The target was a DUF2313 domain-containing protein: MHQVYVDIIVDAIIEQYQTEENFYSAYQIQAADWQAWKEGQFGLDNEVMQKIKNLFTDYEWMLTQKILRQTILFPEKRNLAVSEYKRLKTTIAKKWLQSDLGVVELIPNNKQEQEIAAGYIDLKVTLAYGEWGFDDIITFRLPATIQRQLEGSKVELLDWVNENLMDTYVGE

The starting nanobody, numbered sequentially along its chain, was: QLQLVESGGGLVQAGGSMRLSCAASRNIIWEIMGWHRQAPGKQRELVAKIRFHRTSYADSVKGRFTISRDNTKNTVYLQMNSLKVEDTAVYYCAAPFPGSPEEYWGQGTQVTVSS

Computed backbone of the complex, before any changes:
Amino acid sequence: MHQVYVDIIVDAIIEQYQTEENFYSAYQIQAADWQAWKEGQFGLDNEVMQKIKNLFTDYEWMLTQKILRQTILFPEKRNLAVSEYKRLKTTIAKKWLQSDLGVVELIPNNKQEQEIAAGYIDLKVTLAYGEWGFDDIITFRLPATIQRQLEGSKVELLDWVNENLMDTYVGE
Amino acid sequence: QLQLVESGGGLVQAGGSMRLSCAASRNIIWEIMGWHRQAPGKQRELVAKIRFHRTSYADSVKGRFTISRDNTKNTVYLQMNSLKVEDTAVYYCAAPFPGSPEEYWGQGTQVTVSS
Repeated sequence: MHQVYVDIIVDAIIEQYQTEENFYSAYQIQAADWQAWKEGQFGLDNEVMQKIKNLFTDYEWMLTQKILRQTILFPEKRNLAVSEYKRLKTTIAKKWLQSDLGVVELIPNNKQEQEIAAGYIDLKVTLAYGEWGFDDIITFRLPATIQRQLEGSKVELLDWVNENLMDTYVGE
Repeated sequence: QLQLVESGGGLVQAGGSMRLSCAASRNIIWEIMGWHRQAPGKQRELVAKIRFHRTSYADSVKGRFTISRDNTKNTVYLQMNSLKVEDTAVYYCAAPFPGSPEEYWGQGTQVTVSS
């Protein structure tokens, strides 16, 4: 597995599971095999790779391939793969929300993801294709304090996204 | 702008096979692409669609038709096997326009299945 993919996958695992160990233990992967995979010295089986791909929407997985292509053309960006991936996700999601077919929604953390997601809330952006299906989806795991900000200040979610999503999700 | 041009249609005997091609004017690696058909006196129907590695088929063609693409040629294919007379139609290559209800359409290619 190319290191750009490994870096983006590990970051997504930490976002979802808080630690890598929570993920690989849940899927019965030995710590040594996990480290060997991260170093390009071991292949995970197809069932585990499918579970890794399931951390991403189809659109998000496509974006990881765009980032890999970019680091082939510009090798100096390889160390920035995670931040470039997050920046690309954010830029595209905001562009979708400029159209009438883009929709944003906040997924409450009380929706059964409680323990692992206890400091977090999910934001989901969808671009609809109608009867074609294959709607495009980008998701953002954000600090749960965002929910309080929206409720307390009465800021509309779309306005919050336009003003704050890049700085909050990408960070430095 | 996306321009789509179909080819590969024609006359084929029932039970036979045929492959349709749809050449795109630009890179389509990330696009939703599909094939529709319209038989005489019938409504146009979606036959097959592809996005990345995912495909979907109308029930009437499952197991007989395969959609695929060659990203190096910006081309989408419809492999049609075990053709039946009811597969006779004009076949259109199409794609949705992101963020709009509009769609891109090719000119169509006639497929005629004779008994």

All structures and all shifts in binding were predictions, not measurements.

## Step 1: Glu31Tyr

Glu31Tyr, in the binder's CDR1, made the modelled interaction far weaker than that of the starting design, which remained the current lead. Glu31 had no stable contact with the target, and the variant could not be placed reliably, so the contacts did not explain the loss.

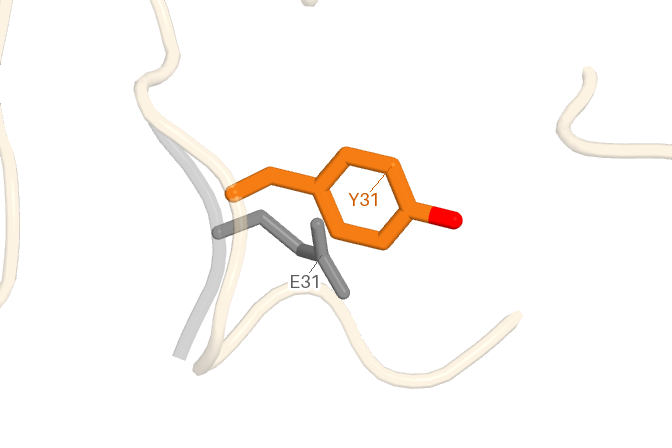
Glu31Tyr overlaid on the earlier pose, with the old side chain gray and the new one orange; target residues, blue elsewhere, are too distant to appear. These views use one predicted model apiece and draw its polar contacts as dashes; only those that persist from model to model count as bonds in the text.

## Step 2: Ala94Met

With Ala94Met in CDR3, computed binding went down sharply. Ala94 had rested against the target's Trp132, and no dependable complex emerged with methionine. The longer side chain probably lacked room beside the indole ring.

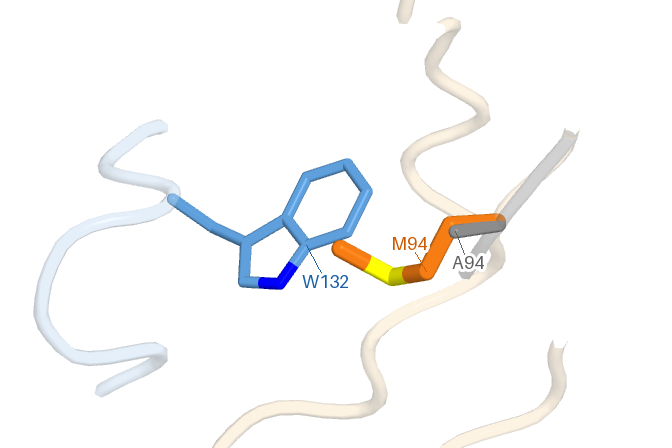
Ala94Met overlaid on the earlier pose, with target Trp132.

## Step 3: Met33Val

The CDR1 change Met33Val weakened the modelled interaction greatly. Met33 had only grazed the target's Trp132, yet the variant had no well-defined position on the target. So slight a contact explained little, although a shorter, β-branched residue may have disturbed the nanobody's own packing.

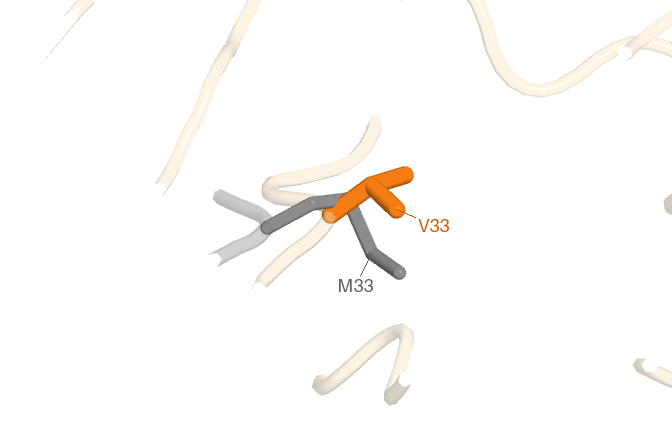
Met33Val, with no target residue near enough to show.

## Step 4: Ala95Val

Computed binding went down with Ala95Val in CDR3. Ala95 had made only marginal contact with the target's Trp132, and the variant's placement was uncertain. The extra bulk may have displaced the binder's neighbouring Ala94 and Pro96, which both lay against that tryptophan.

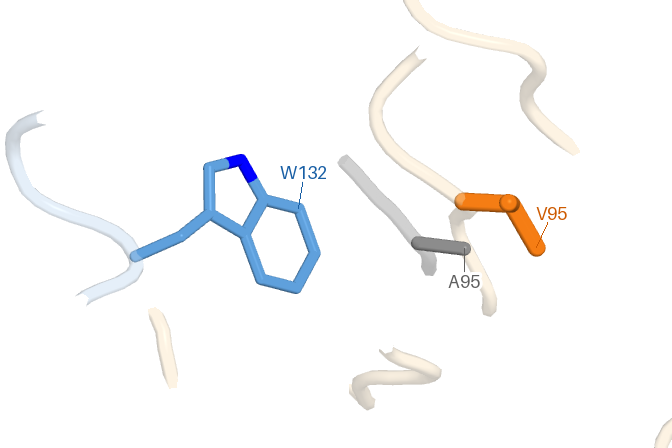
Ala95Val beside target Trp132.

## Step 5: Arg51Lys

Arg51Lys in CDR2 made the modelled interaction stronger, and this variant became the current lead. Like arginine, lysine lay against the target's Phe134 and formed a salt bridge with its Asp136, but it also hydrogen-bonded to the Phe134 backbone. The compact amine apparently suited this site better than the broad guanidinium group while preserving the positive charge.

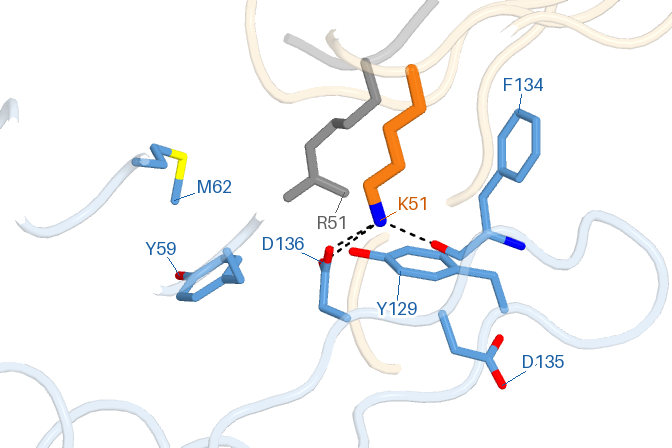
Arg51Lys among target residues including Tyr129, Phe134 and Asp136.

## Step 6: Lys49Met + Pro96Met

Combining Lys49Met + Pro96Met, in CDR2 and CDR3, sent computed binding far below that of the current lead. Lys49 had donated a hydrogen bond to the backbone of the target's Trp132, while Pro96 had sat against that residue and the target's Tyr129. Methionine can supply neither the donor nor proline's rigid ring, so either change could have accounted for the lack of a reliable complex.

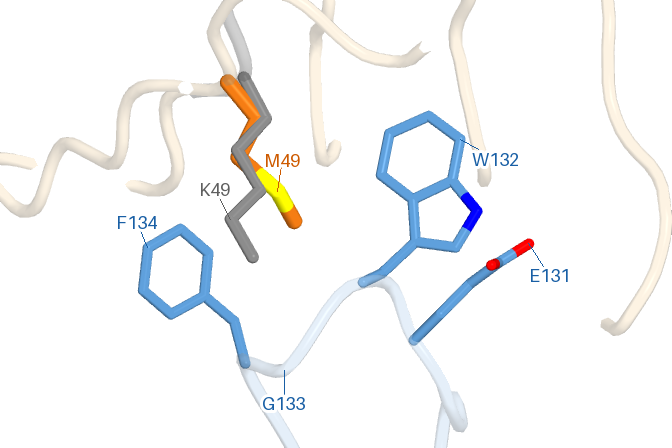
Lys49Met with target Glu131, Trp132, Gly133 and Phe134.

## Step 7: Trp30Gly + Ala94Ile

The modelled interaction became much weaker with Trp30Gly + Ala94Ile, in CDR1 and CDR3. Glycine removed the ring that had covered the target's helical residues Met62 and Gln65, and isoleucine added bulk where Ala94 had met the target's Trp132. Crowding would be consistent with step 2, but the variant could not be positioned with confidence and the two effects were not separable.

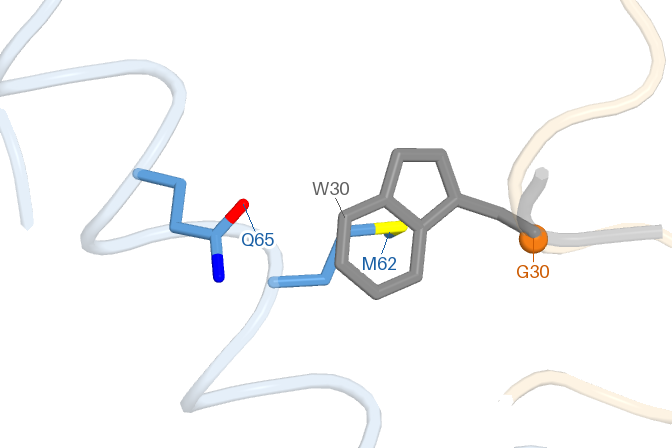
Trp30Gly overlaid on the earlier pose, with target Met62 and Gln65.

## Step 8: His53Glu + Phe97Glu

With His53Glu + Phe97Glu, in CDR2 and CDR3, computed binding went up, and both changes joined Lys51 in the current lead. Neither position held a lasting contact with the target before or after. Nearby, however, the binder's Ser56 now reached the target's Phe134, and its Pro98 met the target's Tyr129. The benefit may have come through loop shape or overall charge, and could not be assigned to either glutamate alone.

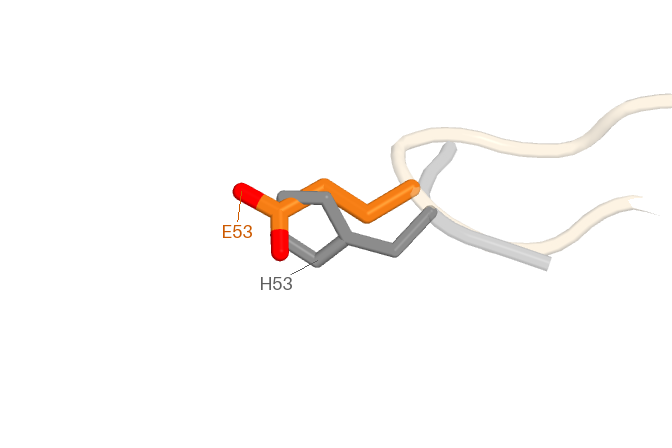
His53Glu, with no target residue within drawing distance.

## Step 9: Trp30Ser

Trp30Ser left the modelled interaction far weaker. Trp30 had lain over the target's Met62 and Gln65, and no convincing complex was predicted with serine. A small, neutral side chain probably gave up that packing without compensation.

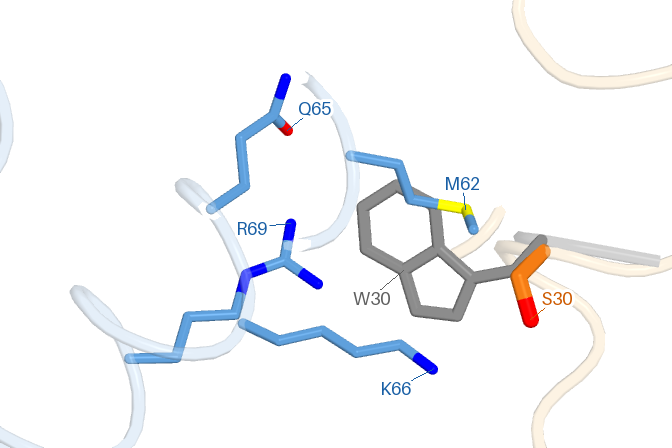
Trp30Ser overlaid on the earlier pose, with target Met62, Gln65, Lys66 and Arg69.

## Step 10: Trp30Asp

Trp30Asp strengthened the modelled interaction and was carried forward. Aspartate kept the contact with the target's Met62 but not with Gln65. Elsewhere, the binder's Phe52 gained packing against the target's Tyr59 and Met62, while its Ser56 lost touch with the target's Phe134. Because serine had fared poorly, smaller size alone was an unlikely cause. The negative charge may have complemented the target's nearby Lys66 and Arg69, although no salt bridge was predicted there.

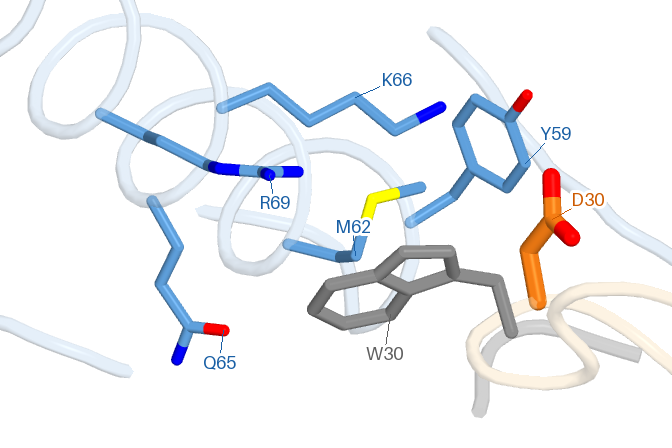
Trp30Asp with target Tyr59, Met62, Gln65, Lys66 and Arg69.

## Step 11: Phe52Lys

Computed binding fell steeply with Phe52Lys in CDR2. The phenyl ring had nestled against the target's helical Asp58, Tyr59 and Met62, whereas the lysine variant had no clear binding mode. A flexible, charged chain was probably a poor substitute against the aromatic and sulfur-containing side chains, even with an aspartate close by.

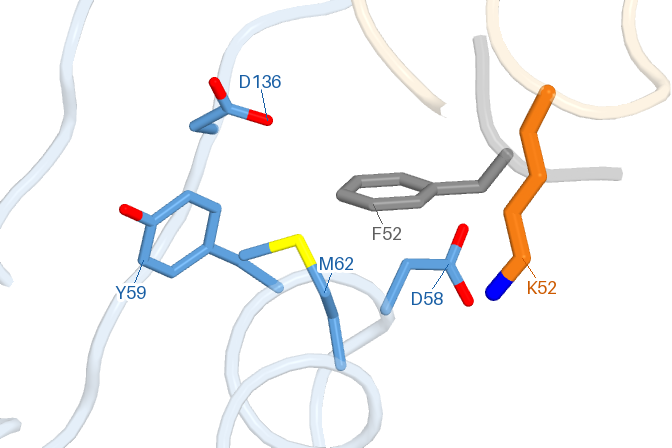
Phe52Lys with target Asp58, Tyr59, Met62 and Asp136.

## Step 12: Lys51Gly + Pro101Ser

Lys51Gly + Pro101Ser, in CDR2 and CDR3, produced a much weaker modelled interaction, with no trustworthy placement. Glycine removed the side chain that had engaged the target's Phe134 and Asp136, whereas Pro101 had merely brushed the target's Leu101. Losing lysine was therefore a plausible cause, but neither change was tested alone, and serine may also have loosened CDR3.

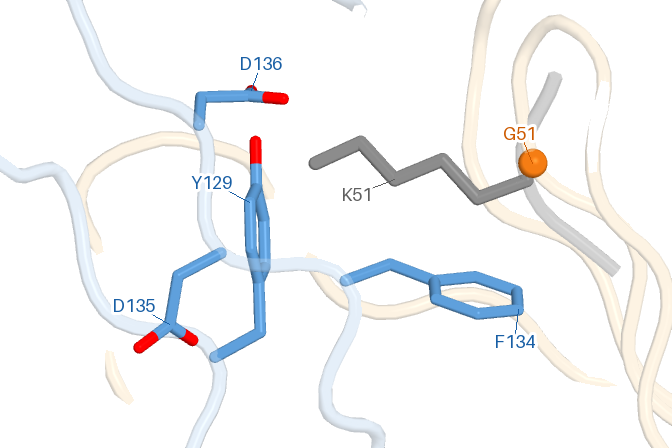
Lys51Gly with target Tyr129, Phe134, Asp135 and Asp136.

## Step 13: Asp30Asn

After Asp30Asn, computed binding dropped by a wide margin. Asp30 had touched the target's Met62, and the variant could no longer be placed with certainty. Since asparagine is nearly the same size but neutral, the result supported the inference that a small residue here needed a negative charge.

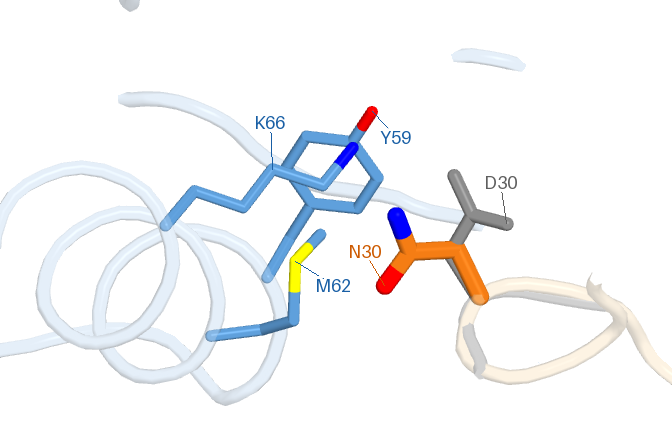
Asp30Asn overlaid on the earlier pose, with target Tyr59, Met62 and Lys66.

## Step 14: Glu31Tyr

Applied to the current lead, Glu31Tyr raised computed binding and was retained. Neither residue contacted the target consistently, so the contacts did not account for the reversal from step 1. With Asp30 now adjacent and glutamates at 53 and 97, the binder's charge at 31 may have become dispensable or unfavourable.

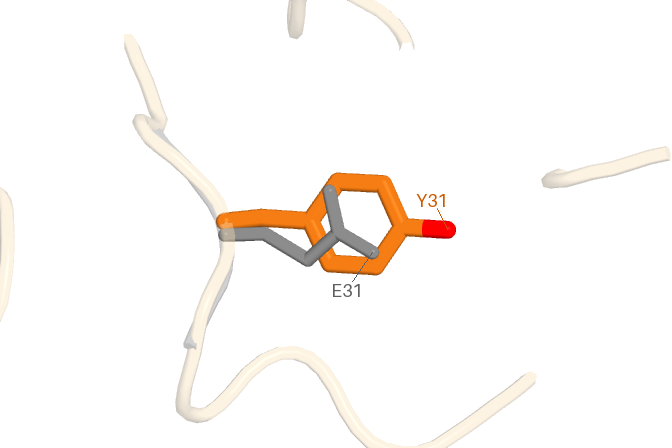
Glu31Tyr, with no target residue close enough to draw.

## Step 15: Pro96Leu

The modelled interaction got far weaker with Pro96Leu in CDR3. Leucine still met the target's Tyr129 and Trp132, but the binder's Pro98 lost its contact with Tyr129. This suggested that proline served to shape the loop as well as to provide a nonpolar surface.

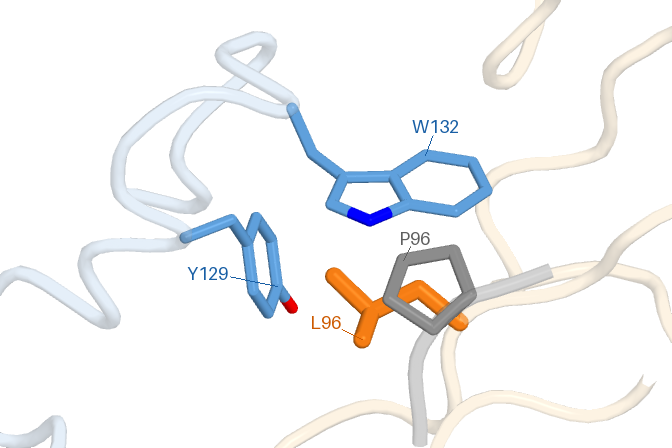
Pro96Leu with target Tyr129 and Trp132.

## Step 16: Arg54His + Glu103Trp

Arg54His + Glu103Trp, in CDR2 and CDR3, lowered computed binding greatly. Histidine stayed against the target's Phe134 but replaced the salt bridge to its Asp58 with a hydrogen bond. At binder position 103, a hydrogen bond to the target's Trp132 gave way to packing. The binder's Leu46 and Lys49 also gained packing against Trp132, while Ala94 lost it. The added nonpolar contact apparently did not offset these losses, although the share of each change was unresolved.

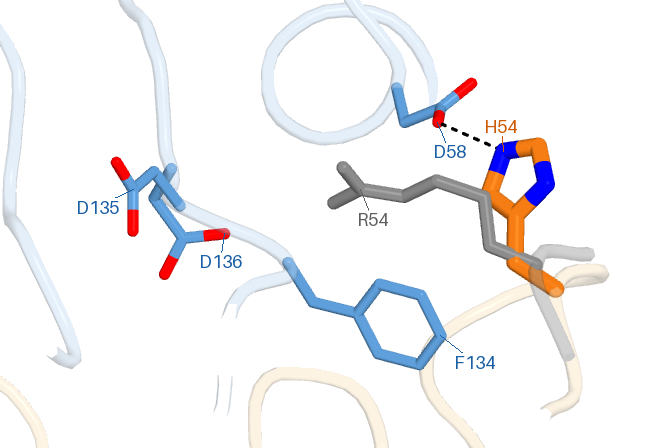
Arg54His with target Asp58, Phe134, Asp135 and Asp136.

## The resulting design

The best design came from step 14 and carried Trp30Asp + Glu31Tyr + Arg51Lys + His53Glu + Phe97Glu. Its modelled interaction was far stronger than that of the starting nanobody, and its interface was predicted with confidence.

Its sequence was: QLQLVESGGGLVQAGGSMRLSCAASRNIIDYIMGWHRQAPGKQRELVAKIKFERTSYADSVKGRFTISRDNTKNTVYLQMNSLKVEDTAVYYCAAPEPGSPEEYWGQGTQVTVSS

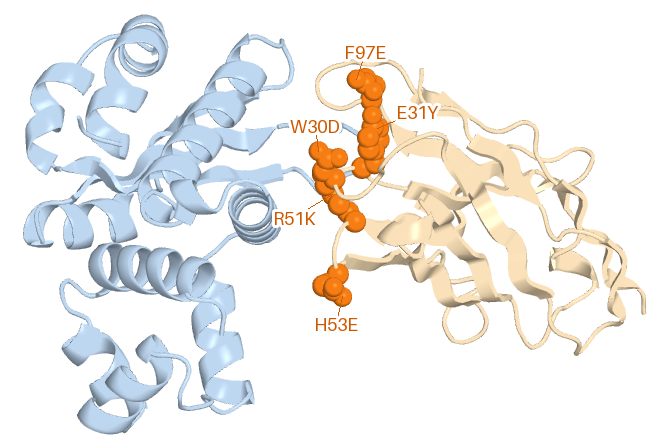
The final complex, with the target pale blue, the binder pale orange and side chains that differ from the start as orange spheres.

## What the predictions favoured

The predictions favoured a binder fitted closely around the target's aromatic loop residues Tyr129, Trp132 and Phe134. The binder's Ile32, His36 and Pro98 supplied packing, together with a small Ala94 and a rigid Pro96, while Lys49 and Glu103 hydrogen-bonded to Trp132. Positive side chains at binder positions 51 and 54 paired with the target's Asp136 and Asp58, respectively. Lysine was preferred at 51, where in the final model it also hydrogen-bonded to Tyr129 and the Phe134 backbone.

Against the target's helical surface around Met62, the favoured binder presented Ile29, an aromatic ring at 52 and an aspartate at 30, which outranked tryptophan. Tyr31 and the Glu53 and Glu97 pair helped without steady contacts, the tyrosine only in the later background. The predictions argued against extra bulk at 94 or 95, small neutral residues at 30, valine at 33, lysine at 52 and replacement of Pro96. Removing the charged contacts at 49, 51, 54 and 103 was also disfavoured, although that evidence came only from paired changes.